# Notebook: a minibinder for a YgjP-like metallopeptidase domain protein

The target is a YgjP-like metallopeptidase domain-containing protein from Dermacoccaceae.

Target sequence: MDKTPEVEIVRSAKRRSTLSASLVEGRVVVRVPAAISKSELDRMVPGLVRRVMAKQQRSGPSDEQLMERSLLLSRRYLDGRATPASVRWVGNQNRRWGSCTTTTGQIRLSDRLQKMPQYVIDYVLVHELTHLLHADHGPGFKAMTARYPQGEKAEAFLAGVSFGSGLPPIPLDDLPDEGMPPAAGHAPD

Starting binder sequence: MLKFLLKFFKKLKGKSKKYRKIFIWSLEGFLEYAEEKGIKLTEESFDEFIDYFFDWYEEKEEEQ

Structure prediction before any mutation:
């Protein structure tokens, strides 16, 4: 059925060049610089609206759903060999998208991912699950993560998010000490 | 306005179809979250994103 959202354009003198879009009570509010040209606005707004609508329609998975997703991804891409003890969303994780404590099998994902497309969440899950099998990012690790077919897409998306967030890129390909405890049975520090 | 588009197209000229797709996917990430975090969408910030993307992608290619 025809579901065209109502769009409201808010021009703000406080914005010199920043555009944003959000969903407010069923309508898309696009906030733009007061000086933006009509032509530029007309060109950019549809893409912003589309992204806001896609983001709203996706419900963020719960911790339990993350665990079930992890097991499915392990079966599908990692030969069923990666079985985490727990998978959960965490707040206040700004240095990395995910982490894996290999000695306990605990996987944590930044809740900043929770509203991103599923293929991005899956990419991070596959990355962290693979650390249960390969502690470093050597050829074995890369070969296993390459089995996930949307890895390049997800990696590119996250690179753009990292820049857009005003933070340096957070490479998922770094060695486990970038948010991973040591693999050799050291649960603390 | 059209200046931003021409700059993007010129930067992508001669690049493979795969490279162009990866650039677009990264741009989607940048655009979706730039406003949330206060990065202003200006010609300068797009230029900075473009330079960042080229450095990021070429570093990824060299690691292979």
């Amino acid at each position: 059925m025809d579901k065209t959202p109502e769009v409201e354009i808010v021009r703000s003198a406080k914005r010199r060049s920043t555009l944003s879009a959000s969903l407010v009570e069923g309508r898309v509010v696009v906030r733009v610089p007061a000086a933006i040209s009509k032509s530029e606005l007309d060109r950019m707004v549809p893409g912003l609206v589309r992204r806001v609508m896609a983001k709203q329609q996706r419900s963020g998975p719960s911790d339990e759903q993350l665990m079930e997703r992890s097991l499915l991804l392990s079966r599908r891409y990692l030969d069923g060999r990666a079985t985490p003890a727990s998978v959960r969303w965490v707040g206040n994780q700004n240095r990395r998208w995910g982490s894996c404590t290999t000695t306990t099998g605990q996987i944590r994902l930044s809740d900043r991912l929770q509203k991103m497309p599923q293929y991005v969440i899956d990419y991070v899950l596959v990355h962290e699950l693979t650390h249960l099998l390969h502690a470093d990012h050597g050829p074995g690790f890369k070969a296993m993560t390459a089995r996930y077919p949307q890895g390049e897409k997800a990696e590119a998306f996250l690179a753009g998010v990292s820049f857009g967030s005003g933070l340096p890129p957070i490479p998922l390909d770094d060695l486990p000490d970038e948010g991973m405890p040591p693999a050799a049975g050291h649960a603390p520090d | 306005m059209l200046k931003f588009l021409l700059k993007f197209f010129k930067k992508l000229k001669g690049k493979s179809k795969k490279y162009r797709k990866i650039f677009i996917w990264s741009l989607e990430g940048f655009l979706e979250y730039a406003e949330e975090k206060g990065i202003k969408l200006t010609e300068e910030s797009f230029d900075e994103f473009i330079d960042y993307f080229f450095d990021w992608y070429e570093e990824k290619e060299e690691e292979q």

Every structure and effect below is what a structure prediction model expects, not a measurement, and real binding may differ.

## Round 1: S26Q

The first replacement, S26Q on the binder's second helix, left the design neither more nor less likely to bind, by the model. In the starting design, the S26 side chain hydrogen-bonded to the backbone of the target's A156 and G160 and lay against A156. Q26 lost those hydrogen bonds but touched A156, A159 and G160. The wider contact of a longer side chain may have made up for the lost polar ones. S26 stayed in the parent.

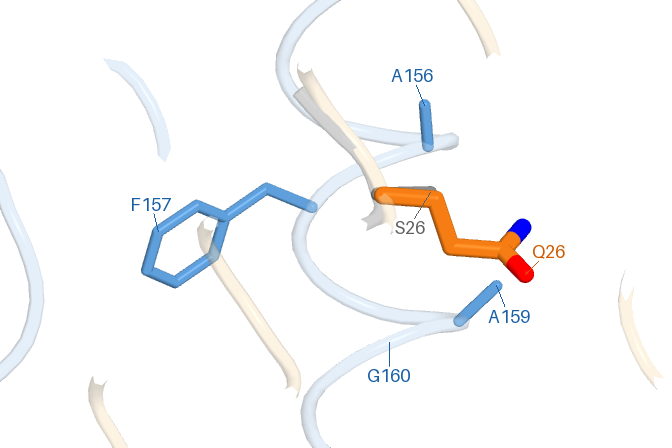
Close-up of S26Q, with the old side chain in gray, the new one in orange and the target's A156, F157, A159 and G160 in blue. Only one of the repeated predictions is pictured each time, with dashes for its possible hydrogen bonds; the text counts only contacts that most of the models share.

## Round 2: I39L

I39L, in the loop between the binder's second and third helices, was expected to leave affinity about where it was. I39 had rested on the target's G164, while L39 only grazed it, and the pose moved somewhat. The two side chains are equally greasy and nearly the same size, which probably explains the small effect. The parent kept I39.

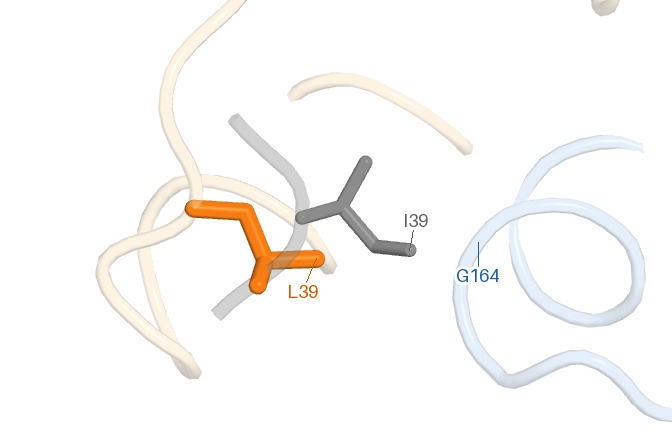
Close-up of I39L, with the old binder laid onto the new pose and the target's G164 drawn.

## Round 3: S26D

Back at position 26, S26D was strongly disfavored by the calculation, a far larger effect than glutamine had at the same place. The model could not settle on a reliable pose, so there are no new contacts to read. One likely reason is charge: aspartate brings a negative charge to a stretch of the target that already holds E152 and E155, whereas glutamine is neutral. S26 remained in the parent.

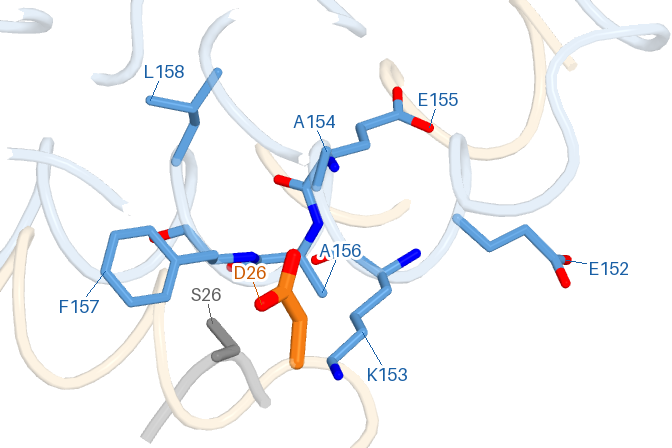
Close-up of S26D, with the variant laid onto the earlier design's pose and the target's E152 to L158 drawn.

## Round 4: S26A + Y52W

This round joined S26A on the second helix to Y52W on the third. The pair was predicted to stabilize the complex, and both replacements entered the parent.

A26 gave up serine's hydrogen bonds to the target backbone but still touched A156. Y52 had hydrogen-bonded to the backbone of A159 and packed against A159 and F163; W52 lost that bond and covered A159, G160 and F163. The pose shifted, and the binder's E48 and W56 each lost a contact, with F163 and E155 respectively. Tryptophan's larger aromatic surface may suit this greasy patch, but the two changes were never separated, so neither can claim the gain.

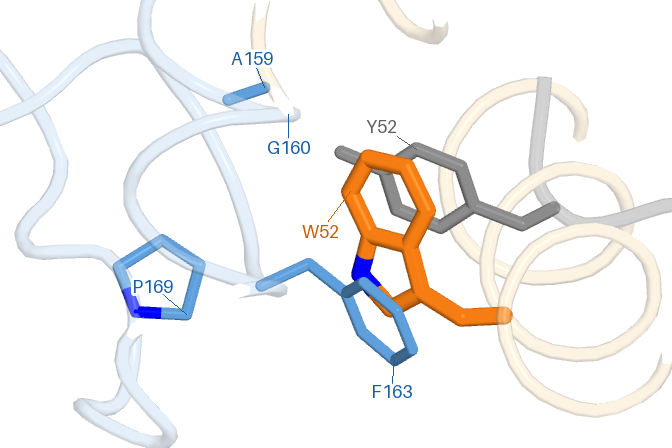
Close-up of Y52W, with the target's A159, G160, F163 and P169 drawn.

## Round 5: F30L

With F30L, on the second helix, the design became more likely to bind, by the model, and L30 joined the parent. This was a single replacement, so the predicted gain belongs to it. F30 had packed against the target's G160, F163 and G164, while L30 kept only F163. Fewer contacts do not explain an improvement. Perhaps the smaller side chain fits with less crowding, but the contacts cannot confirm that.

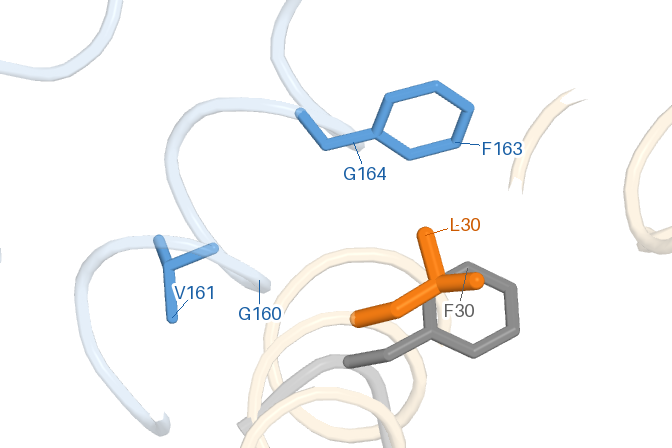
Close-up of F30L, with the target's G160, V161, F163 and G164 drawn.

## Round 6: E32R + W56I

E32R on the second helix came together with W56I on the third, and the pair was expected to reduce affinity. In the parent, E32 formed a salt bridge with the target's K55 and packed on F157. R32 kept F157 and hydrogen-bonded to the backbone of K115, but the salt bridge was gone. W56 had covered A156 and A159; I56 held no steady contact. Putting a positive charge near K55 is a plausible cause, though the lost tryptophan contacts could also have contributed. Both replacements were dropped.

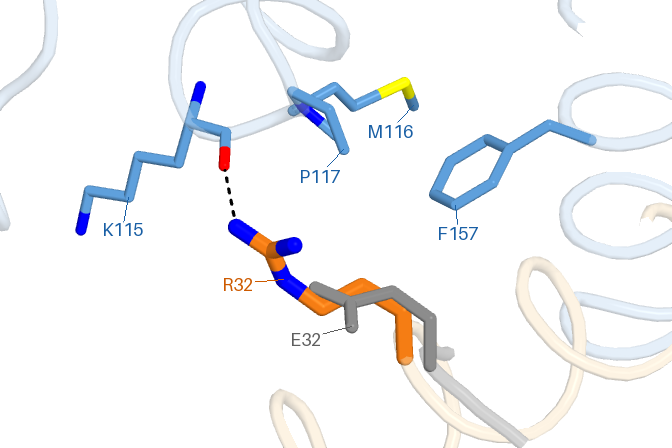
Close-up of E32R, with the old binder laid onto the new pose and the target's K115, M116, P117 and F157 drawn.

## Round 7: E58A

E58A, on the third helix, made no real difference in the calculation. Neither E58 nor A58 had a steady contact with the target, so an even result is unsurprising. The parent kept E58.

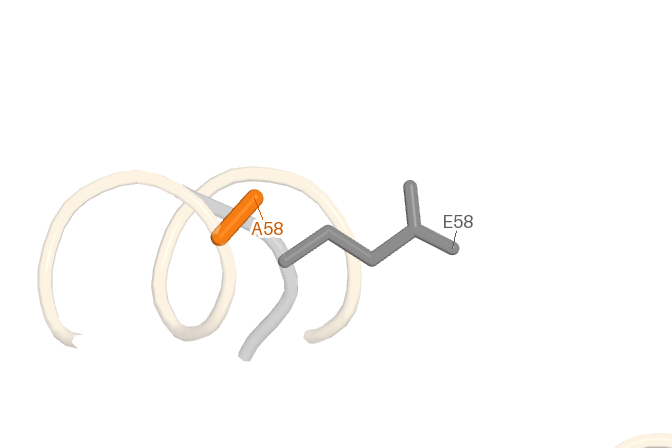
Close-up of E58A, where no target residue is close enough to be drawn.

## Round 8: G29A

G29A, on the second helix, was predicted to destabilize the complex. G29 had only brushed the target's F157, G160 and V161, while A29 pressed on F157 and G160. The pose shifted: the binder's W25, E48 and W52 gained contacts, but E28 lost F157, and E32 lost both F157 and its salt bridge with K55. Even one added methyl group may be too bulky where the helix runs this close to the target. G29 stayed.

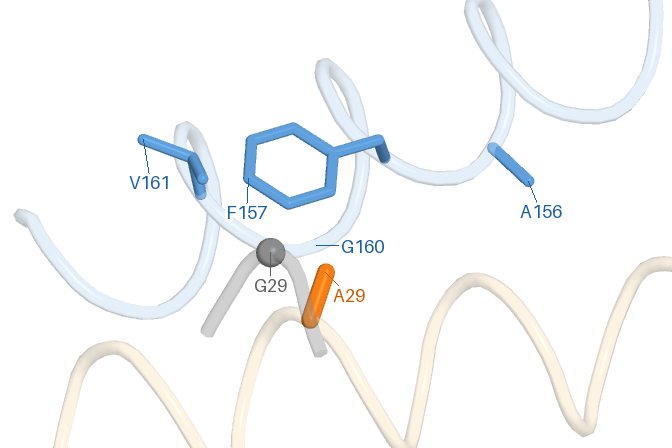
Close-up of G29A, with the target's A156, F157, G160 and V161 drawn.

## Round 9: K18Y + L31I

Two second-helix replacements, K18Y and L31I, together left predicted affinity essentially unchanged. K18 had formed a salt bridge with the target's E152; Y18 hydrogen-bonded to E152 and packed on it. L31 had only skimmed R51, and I31 reached nothing steadily. Tyrosine can still offer E152 a polar partner, which may be why losing the lysine charge cost little. Neither replacement was kept.

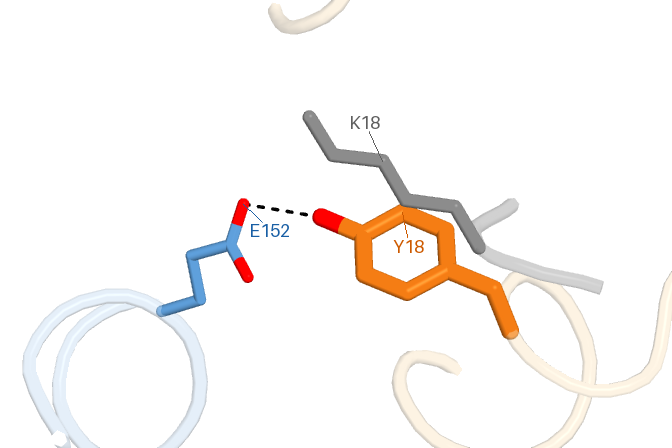
Close-up of K18Y, with the target's E152 drawn.

## Round 10: E32D + W56E

Positions 32 and 56 were changed together again, this time as E32D and W56E, and the calculation favored neither the pair nor the parent. D32 preserved the salt bridge with the target's K55 and the contact with F157. E56, like I56 before it, lost W56's contacts with A156 and A159. Keeping a negative charge at 32 may be what separates this pair from E32R + W56I, although position 56 also differed. E32 and W56 remained.

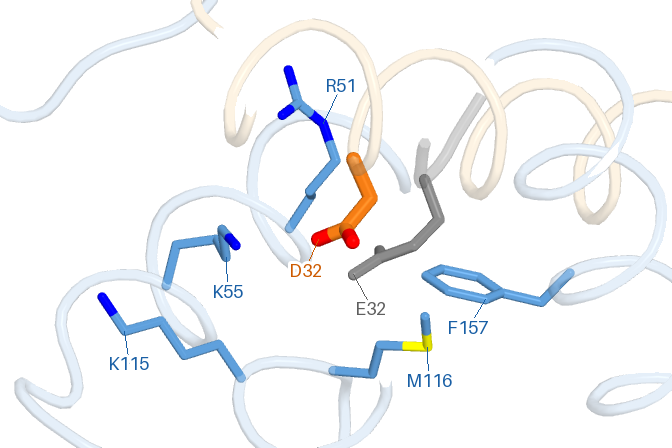
Close-up of E32D, with the target's R51, K55, K115, M116 and F157 drawn.

## Round 11: Y33N

Y33N, on the second helix, came out level with the parent in the model's estimate. Y33 had packed against the target's V161, G164 and S165. N33 touched the same three residues and added hydrogen bonds to R112, S165 and the backbone of G164. The new polar contacts may simply have offset the loss of a large aromatic ring. Y33 was retained.

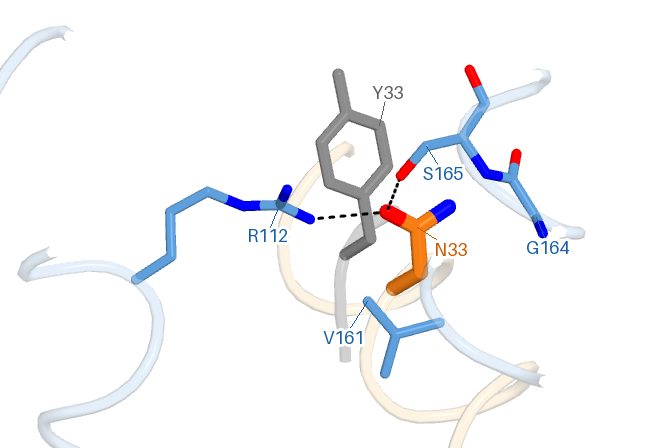
Close-up of Y33N, with the target's R112, V161, G164 and S165 drawn.

## Round 12: I22H + W52F

I22H on the second helix and W52F on the third were, as a pair, neither favored nor disfavored by the calculation. I22 had packed on the target's E152, while H22 only skimmed E152 and A156. F52 still covered A159 and F163 and also met P169. As the pose shifted, the salt bridges from K18 to E152 and from E32 to K55 disappeared, while W25, L30 and E48 gained contacts. Phenylalanine keeps an aromatic ring at 52, which may have limited the cost. The parent stayed as it was.

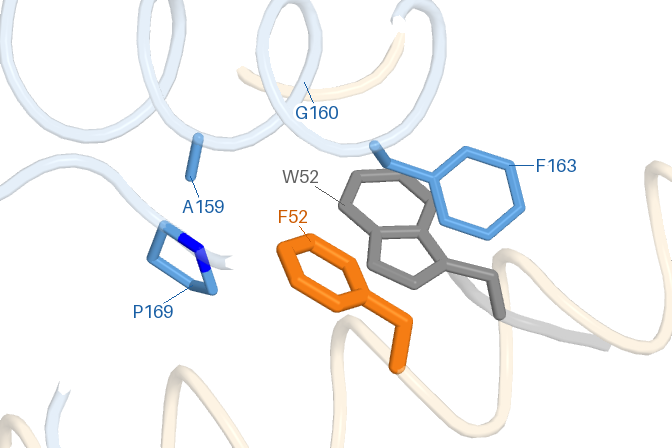
Close-up of W52F, with the target's A159, G160, F163 and P169 drawn.

## Round 13: I22H + L31Y

I22H returned, now beside L31Y on the same helix. This pair was expected to enhance affinity, and both replacements went into the parent.

H22 again only skimmed the target's E152 and A156, and K18 lost its salt bridge with E152. Y31, however, packed on L48 and R51, where L31 had barely reached R51, and W25 gained A156. The larger aromatic side chain at 31 is the likelier source of the gain, but L31Y was never tried alone.

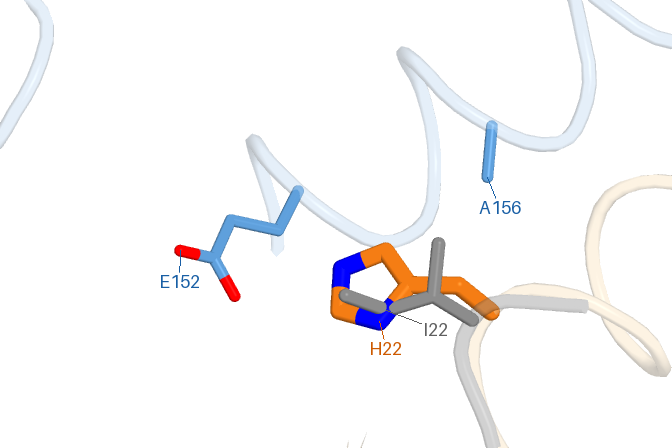
Close-up of I22H, with the old binder laid onto the new pose and the target's E152 and A156 drawn.

## Round 14: H22F

H22F revisited position 22, and the model saw no meaningful change in binding. F22 packed on the target's E152, which H22 had only grazed, and the binder's K60 gained a salt bridge with E152. A greasy ring gains little from resting on a charged residue, which may be why the extra contact did not help. H22 stayed.

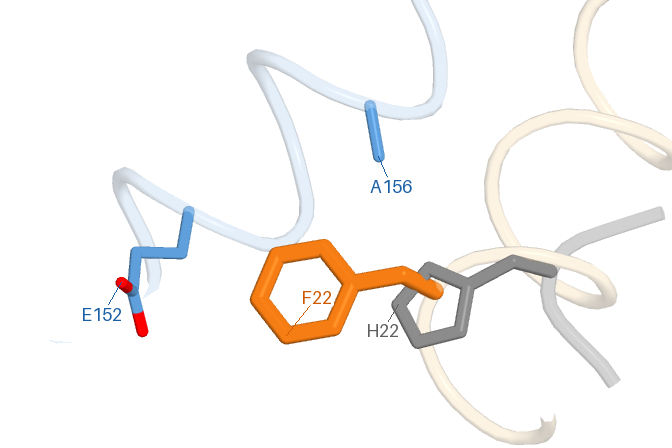
Close-up of H22F, with the target's E152 and A156 drawn.

## Round 15: E28Y + Q64S

E28Y on the second helix and Q64S at the binder's C-terminal end left the complex about as stable as before, by prediction. E28 had formed a salt bridge with the target's R50 and packed on F157; Y28 kept only F157. Q64 had grazed E152, and S64 made no steady contact. Tyrosine's ring may partly repay the lost charge pairing. Neither replacement was carried forward.

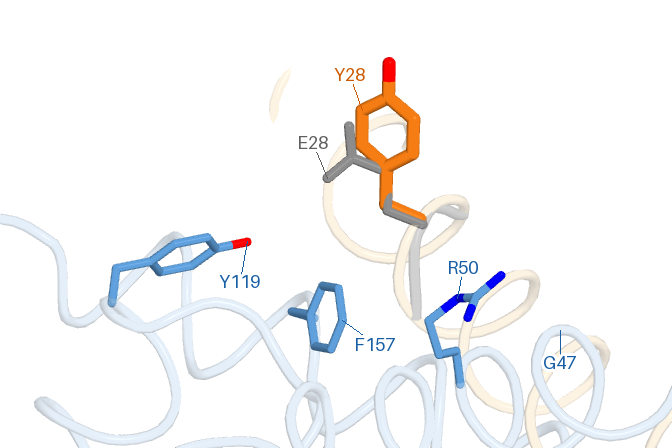
Close-up of E28Y, with the target's G47, R50, Y119 and F157 drawn.

## The final design

The best design overall is the parent from the I22H + L31Y round. It carries I22H, S26A, F30L, L31Y and Y52W, and the model rates it far more likely to bind than the starting design.

Final binder sequence: MLKFLLKFFKKLKGKSKKYRKHFIWALEGLYEYAEEKGIKLTEESFDEFIDWFFDWYEEKEEEQ

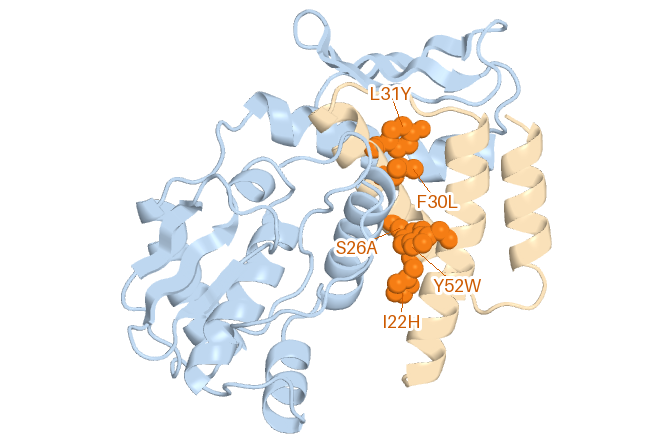
The whole final complex, with the target in pale blue, the binder in pale orange and the side chains that differ from the start as orange spheres.

## What this target wants from a binder

The predictions favor a second helix that carries most of the interface, supported by the third.

Facing the target's A156, position 26 should be small or at least neutral: serine, alanine and glutamine were all tolerated, while aspartate was strongly disfavored. Position 29 is best left as glycine. At 30, leucine was preferred to phenylalanine against F163.

Aromatic side chains look useful at 52, over A159 and F163, and at 31, over L48 and R51. Both gains came in pairs, so this advice is tentative.

The target's basic residues R50, K55 and R112 are met in the final model by the binder's E28, E32 and E36. Position 32 is best kept acidic; arginine there coincided with a predicted loss, though W56I came with it. At 28, the charge seems less critical, since tyrosine, tested alongside Q64S, changed little.

Positions 22, 33, 39 and 58 tolerated the replacements tried, so they offer room for other design needs. The main things to avoid are a negative charge at 26, added bulk at 29 and, more tentatively, a positive charge at 32.